Engineer: The target is the transcription and mRNA export factor ENY2.

Target sequence: MNKDAQMKAVINQKLIETGERERLKELLRAKLIECGWRDQLKAHCKDVINEKGVEHVTVDDLVAEITPKGRALVPDSVKKELLQRIRAFLAQHASL

Starting minibinder sequence: KKKKKKKKRIYKFIARALYRILKRILIELREEEEEEEGKGGGKKKKKKELVEFILLEIILPEMQAALEEDFEEAAEEVVEEEEQ

Co-folded model of the target and the binder:
């Protein structure tokens, strides 16, 4: 096991033990729901499926059609808060 | 009844599409971290690698499971409304 794999395993264990993994996941999930990301993209996907027909649509088709909206809907504040939480975790638990 | 199975498959497709878009968003977020001038040596490179690890290998899989659960419930809601 190399040093990078060992370090990642230690970080993962600390995320689990402190509860930070669950808090980071819930932060992101809750914020995407609050800003409408989940519901608006679901509606857009339904529109694409209705237009193309369920027997002809692929996941790649959906991704191509909804990506511009999906990227635009995520507020910068959500991205910054997520990064700030990760940075704080690393400073506190990995001296980074 | 075949319509119900087809709608469950559709919602699985939607969840997978949202996961791929979320993955792209998290990758772009990592790239924003890279723009802070990575000339600083090993400590900044290590921090950047760990940020990427947490985003893509820890948080993203947890979000995939959450998206799949959310859309499984949505598929059941749609079926109930159509029966009225």
């Amino acid at each position: 096991m190399n040093k990078d794999a060992q370090m990642k395993a230690v970080i993962n264990q600390k995320l689990i033990e402190t509860g930070e993994r669950e808090r980071l996941k819930e932060l992101l999930r809750a914020k995407l729901i609050e800003c409408g990301w989940r519901d608006q993209l679901k509606a857009h996907c339904k529109d694409v499926i209705n237009e193309k027909g369920v027997e002809h649509v692929t996941v790649d088709d959906l991704v191509a059609e909804i990506t511009p909206k999906g990227r635009a809907l995520v507020p910068d504040s959500v991205k910054k808060e997520l990064l700030q939480r990760i940075r704080a975790f690393l400073a506190q638990h990995a001296s980074l | 009844k075949k319509k119900k199975k087809k709608k469950k498959r559709i919602y699985k497709f939607i969840a997978r599409a949202l996961y791929r878009i979320l993955k792209r968003i998290l990758i772009e977020l990592r790239e924003e971290e890279e723009e802070e001038e990575g000339k600083g040596g090993g400590k900044k490179k290590k921090k950047k690698e760990l940020v990427e690890f947490i985003l893509l290998e820890i948080i993203l899989p947890e979000m995939q499971a959450a998206l799949e659960e959310d859309f499984e419930e949505a598929a059941e809601e749609v079926v109930e409304e159509e029966e009225q």

Analyst: Every structure and binding effect discussed here is computed, not measured.

Engineer: Is complex formation favoured or disfavoured by the binder mutations L18Q and R24Q?

Analyst: Strongly disfavoured, the prediction says. In the binder's first helix, Leu18 rests against target Trp37 and Leu41, and Arg24 hydrogen-bonds to target Thr67. The variant cannot be placed reliably. A polar amide may suit that hydrophobic patch poorly, though either mutation could be responsible. The starting design remains the reference, on which new mutations are made.

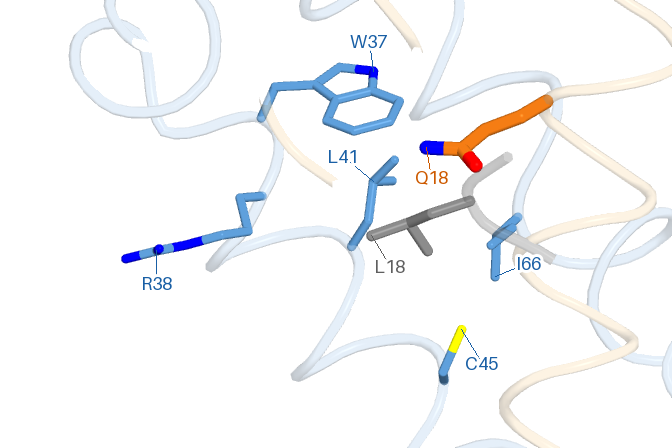
L18Q laid onto the earlier pose, with the old side chain gray, the new one orange and target residues including Trp37 and Leu41 blue. Each close-up shows one of several predicted models, with close polar atoms joined by dashes; some don't hold up in repeat predictions, and the text doesn't count them.

Engineer: Is the design with A17Y and I25K predicted to bind more strongly?

Analyst: No, it is predicted to bind far more weakly. In the first helix, Ala17 touches target Leu62, whereas Tyr17 reaches Val63 and hydrogen-bonds to Thr67. Ile25 meets target Trp37, Arg71 and Val74, but Lys25 keeps only Val74. Bulk at 17 or positive charge near Arg71 may be the cost.

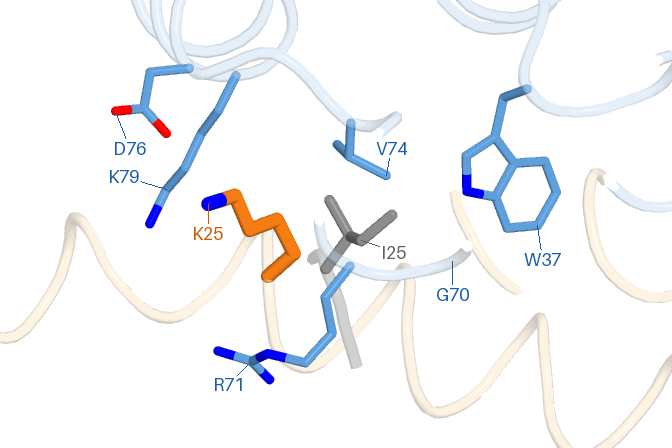
I25K with target Trp37, Arg71 and Val74.

Engineer: Sort K47R with I59L: stronger binder, weaker binder or no change?

Analyst: Stronger binder, as modelled, and this design becomes the reference. Both sit in the second helix. Ile59 touches only target Leu24, while Leu59 adds Lys25, Leu28 and Leu82, perhaps because branching farther from the backbone fits this pocket better. Arg47 gives up the lysine's contact with target Arg87 and hydrogen-bonds to the backbone of target Leu96. Either mutation could supply the gain.

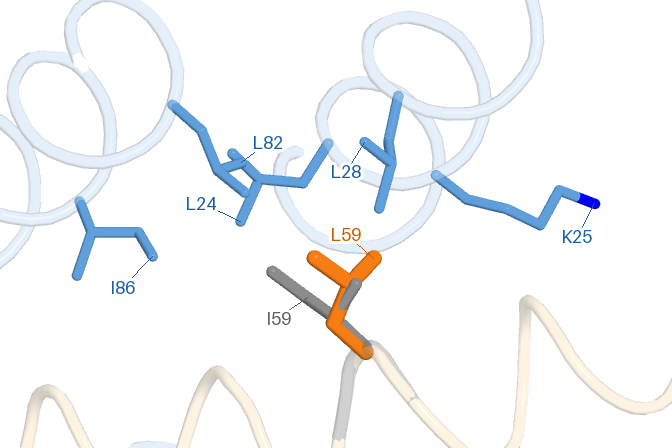
I59L with target Leu24, Lys25, Leu28 and Leu82.

Engineer: Rate L18V with I58Y as positive, negative or null for affinity.

Analyst: Strongly negative, by prediction. Binder Leu18 lies against target Trp37 and Leu41, and Ile58, in the second helix, against Asn12, Leu15 and Arg21. No dependable arrangement emerges for the variant. Valine may be too short for its site, or tyrosine too large.

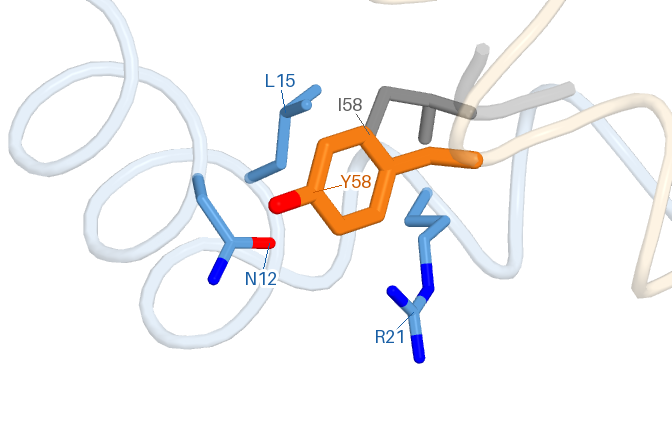
I58Y with target Asn12, Leu15 and Arg21.

Engineer: Do V51N and L55K favour or disfavour the complex?

Analyst: They are predicted to disfavour it heavily. Val51 and Leu55 in the second helix cover target Ile86, with Leu55 also on Leu82. The variant's placement is uncertain, plausibly because burying an amide and a charge on hydrophobic surface strips away their water without compensation.

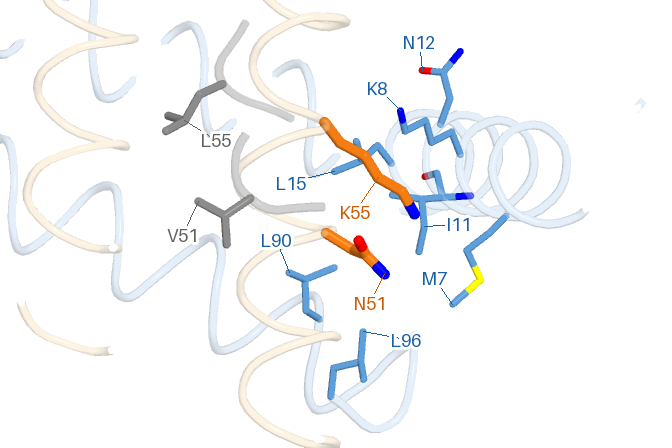
L55K and V51N laid onto the earlier pose, with target Met7, Ile11, Leu15 and Leu90.

Engineer: Should R16M with L26F bind more strongly?

Analyst: No, predicted binding is comparable, so neither is kept. In the first helix, Met16 touches target Val59 just as arginine does. Phe26 settles against target Leu28, which Leu26 only grazes, but binder Leu59 loses that same residue, so the changes may cancel.

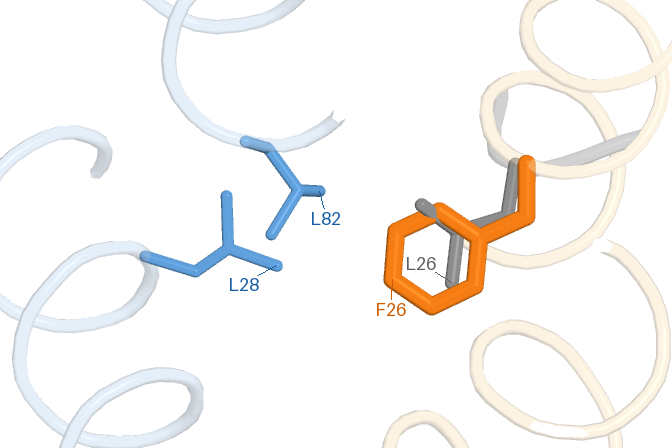
L26F with target Leu28 and Leu82.

Engineer: Where do I21V, E33V and A66Q fall: stronger, weaker or unchanged?

Analyst: Stronger in the prediction, and all three enter the reference. In the first helix, Val21 keeps isoleucine's contacts with target Trp37, Ile66, Thr67 and Gly70, and Val33 trades a salt bridge to target Arg87 for hydrophobic contact with Leu83. In the second, Ala66 hardly reaches target Arg29, while the longer Gln66 lies along it and hydrogen-bonds to Lys25. The credit cannot be divided among them.

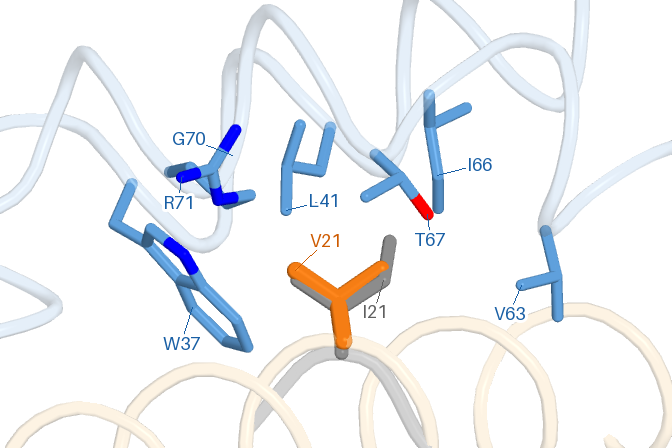
I21V with target Trp37, Ile66, Thr67 and Gly70.

Engineer: Are R47W, L50T and F71D positive, negative or null for affinity?

Analyst: Very negative, as computed. All lie in the second helix. Trp47 meets target Ile86, Arg87 and Leu90 but loses the hydrogen bond to Leu96. Thr50 lacks leucine's contact with target Met7, and Asp71 leaves target Arg38 and Lys42, where the phenylalanine rests. Those basic residues may offer more as a packing surface than as charge partners here.

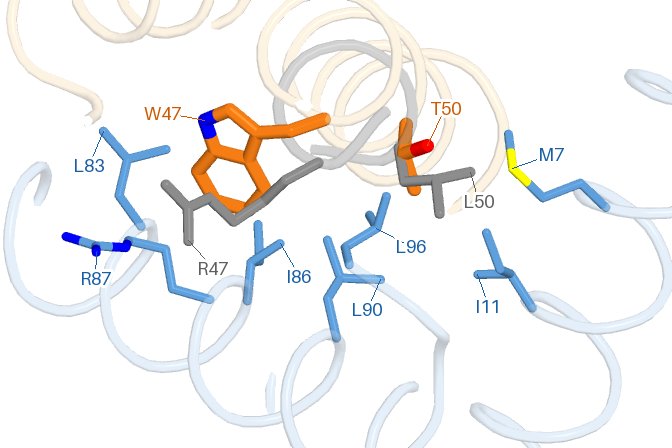
L50T and R47W with target Met7, Ile11, Leu90 and Leu96.

Engineer: Is complex formation helped or hindered by F13L and R24I?

Analyst: Neither; predicted formation is about the same, and the reference stands. In the first helix, Leu13 only skims target Val59, where Phe13 sits firmly. Ile24 removes a positive charge beside target Arg71, but also most of that contact. Reduced repulsion may offset looser packing.

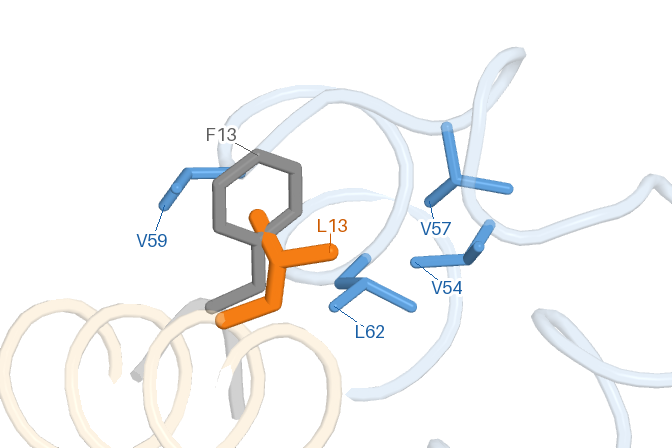
F13L with target Val54, Val57, Val59 and Leu62.

Engineer: Is a design with F13V, R16I and I25Y expected to bind more strongly?

Analyst: No, much weaker binding is expected. Along the first helix, Val13 and Ile16 both retain target Val59. Tyr25 meets target Val74 in place of Arg71, and binder Val21 and Glu28 lose packing against target Gly70 and Arg71, respectively. The ring may be too bulky for this stretch, though it is not tested alone.

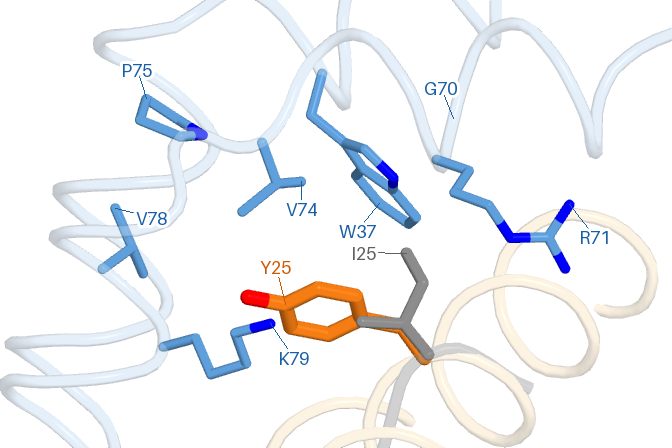
I25Y with target Gly70, Arg71 and Val74.

Engineer: Which bin takes I14W with A17M: stronger, weaker or no change?

Analyst: Weaker, as modelled. In the first helix, Trp14 keeps target Lys42 and Cys45 but swaps Ile49 for Lys46. Met17 extends beyond target Leu62 to Cys45 and Val63. Meanwhile binder Arg16, Leu22 and Phe71 lose contacts, suggesting that the larger side chains disturb the fit elsewhere.

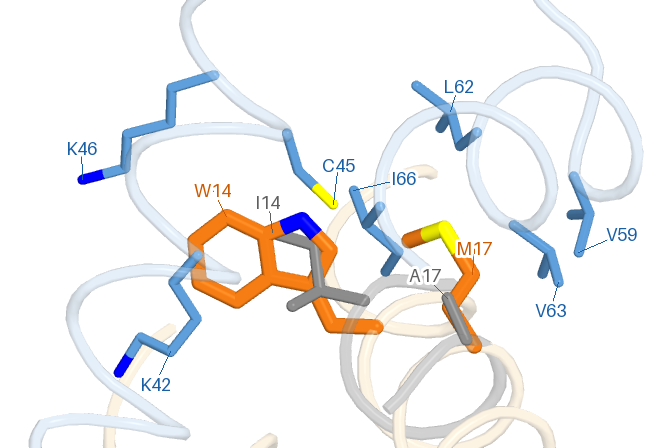
I14W and A17M with target Lys42, Cys45, Lys46 and Leu62.

Engineer: How do R47M and L59F rate for affinity?

Analyst: Sharply negative, by prediction. In the second helix, Met47 touches target Leu90 and Leu96 but cannot donate arginine's hydrogen bond. Phe59 retains target Leu24 while losing Lys25, Leu28 and Leu82. With isoleucine also reaching only Leu24, that pocket seems to select for shape as well as hydrophobicity.

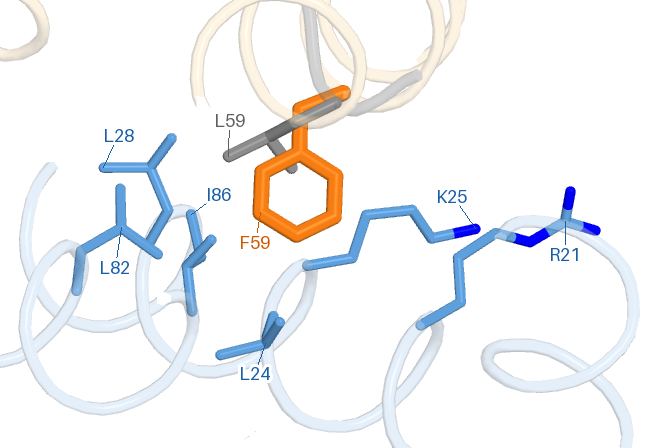
L59F with target Leu24, Lys25, Leu28 and Leu82.

Engineer: Is the complex favoured or disfavoured by E62A and M63F?

Analyst: Disfavoured, in the prediction. Glu62 in the second helix forms a salt bridge with target Arg21 and lies along Lys25, while alanine merely brushes Lys25. Phe63 keeps methionine's contacts with target Leu28 and Arg29 but exchanges Lys25 for Leu32. Losing the glutamate's charge and reach is a plausible cause.

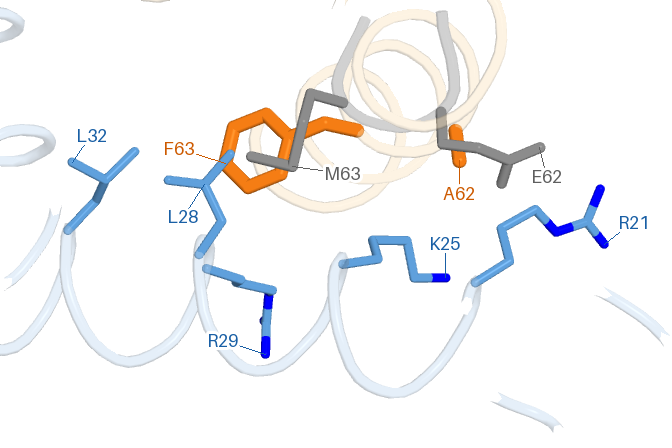
M63F and E62A with target Arg21, Lys25, Arg29 and Leu32.

Engineer: Do V33E and E62G give stronger predicted binding?

Analyst: No, predicted binding is weaker. Binder position 33 regains its salt bridge to target Arg87 in place of the Leu83 contact. Gly62 loses the bridge to target Arg21, and binder Gln66 loses its hydrogen bond to target Lys25. Glycine's flexibility may also loosen the second helix.

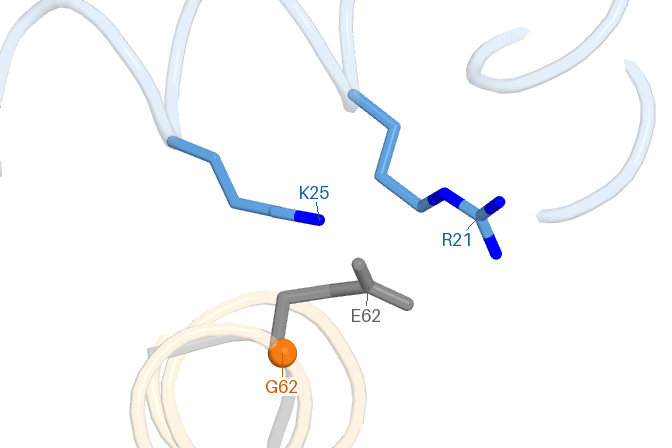
E62G with target Arg21 and Lys25.

Engineer: Sort Y11K with I14L as stronger, weaker or unchanged.

Analyst: Weaker, as computed. In the first helix, Tyr11 lies against target Lys42 and Lys46, hydrogen-bonding to the latter. Lys11 finds no lasting partner, perhaps repelled by those lysines. Leu14 keeps target Cys45 but lacks isoleucine's contacts with Lys42 and Ile49.

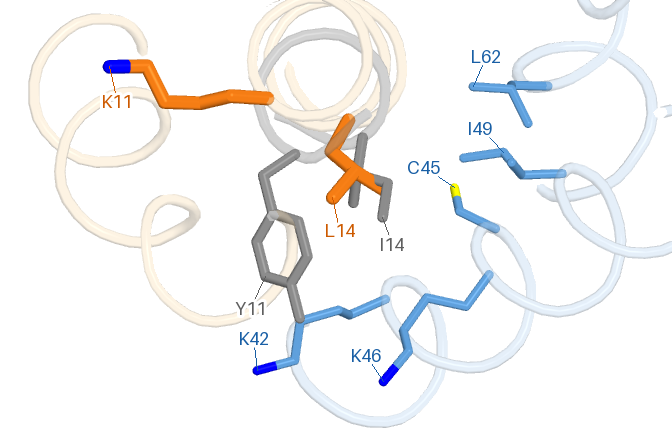
I14L and Y11K with target Lys42, Cys45, Lys46 and Ile49.

Engineer: Positive, negative or null for L26R with E62D?

Analyst: Strongly negative for predicted affinity. Binder Leu26 grazes target Leu82, while Arg26 holds no stable contact. Asp62 keeps the salt bridge to target Arg21 but no longer packs against it. Binder Leu22 also loses target Leu32 and Trp37. A charge beside hydrophobic surface, or the shorter acid, may unsettle the fit.

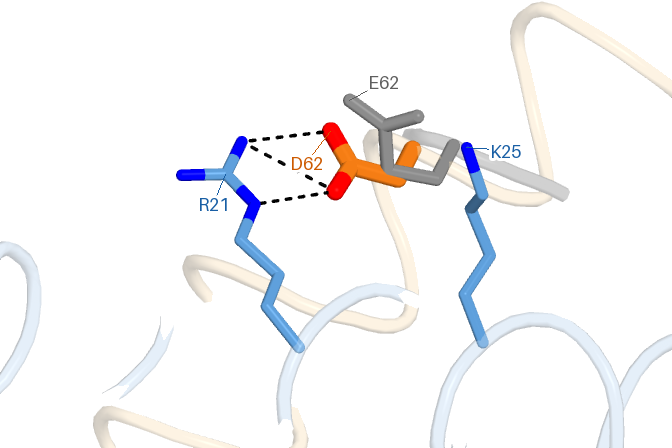
E62D with target Arg21 and Lys25.

Engineer: Do E28P, L29I and D70V favour or disfavour complex formation?

Analyst: They greatly disfavour it in the model, and the binder shifts position. Pro28 loses the salt bridge to target Arg71 and may distort the first helix, while Ile29 loses target Leu83. In the second helix, Val70 replaces salt bridges to target Arg29 and Arg38 with packing against Arg38, Leu41 and Lys42. Those charge pairs may help hold the helices in register.

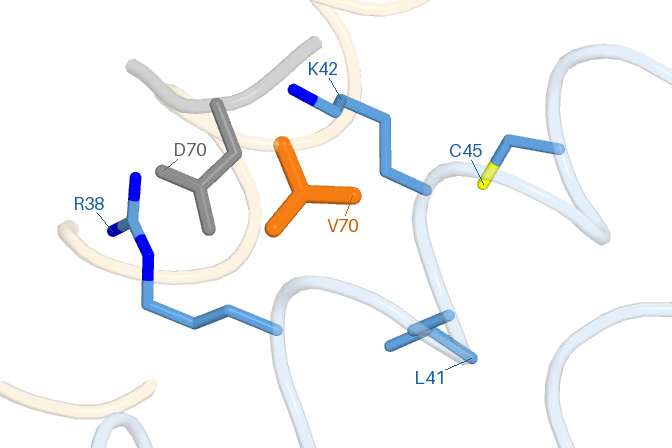
D70V with target Arg38, Leu41 and Lys42, the old binder laid onto the new pose.

Engineer: Is the design with K12R and V78E predicted to bind more strongly?

Analyst: Yes, stronger binding is predicted, and both mutations are kept. Val78 in the second helix has no lasting target contact, but Glu78 forms a salt bridge with target Lys46. Neither lysine nor arginine at binder position 12 engages the target steadily. The new bridge is the likelier explanation, although the mutations are not separated.

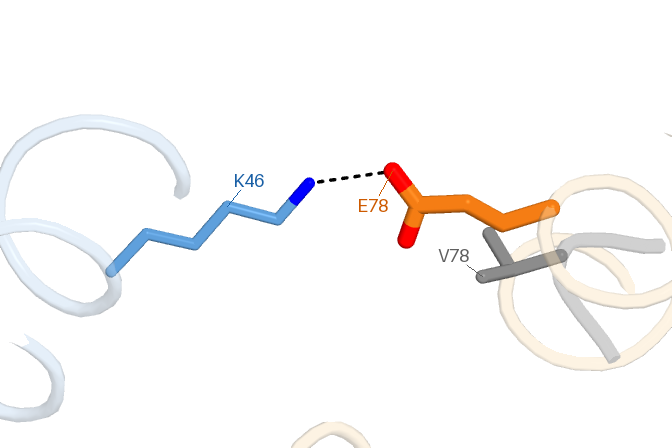
V78E with target Lys46.

Engineer: Which design is best overall?

Analyst: This one, carrying K12R, I21V, E33V, K47R, I59L, A66Q and V78E. It is predicted to bind far better than the start, with a confidently modelled interface.

Final sequence: KKKKKKKKRIYRFIARALYRVLKRILIELREEVEEEEGKGGGKKKKRKELVEFILLEILLPEMQAQLEEDFEEAAEEEVEEEEQ

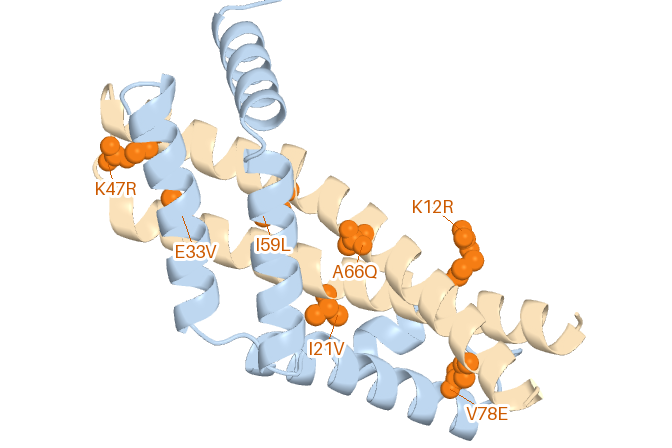
The whole final complex, with the target pale blue, the binder pale orange and side chains that differ from the start as orange spheres.

Engineer: What does ENY2 want from a binder?

Analyst: The predictions favour two helices with closely fitted hydrophobic faces, though grouped mutations make each position's preference an inference. On the first, binder Leu18, Val21 and Leu22 gather around target Trp37, flanked by Tyr11, Ile14, a small Ala17 and Ile25. On the second, binder Leu50, Val51, Ile54 and Leu55 cover the patch around target Ile11, Ile86 and Leu90. Binder Leu59 fits by target Leu24 and Leu28, and Phe71 rests on target Arg38 and Lys42.

Around this core, they favour acids facing basic target residues: binder Glu28 with Arg71, Glu62 with Arg21, Asp70 with Arg29 and Arg38, and Glu78 with Lys46. Hydrogen-bonding side chains appear useful at binder positions 47 and 66. Designs fare worse in the predictions when they put polar groups in the core, add bulk at binder positions 14, 17, 25, 58 or 59, shorten Glu62, or bring proline or glycine into the helices.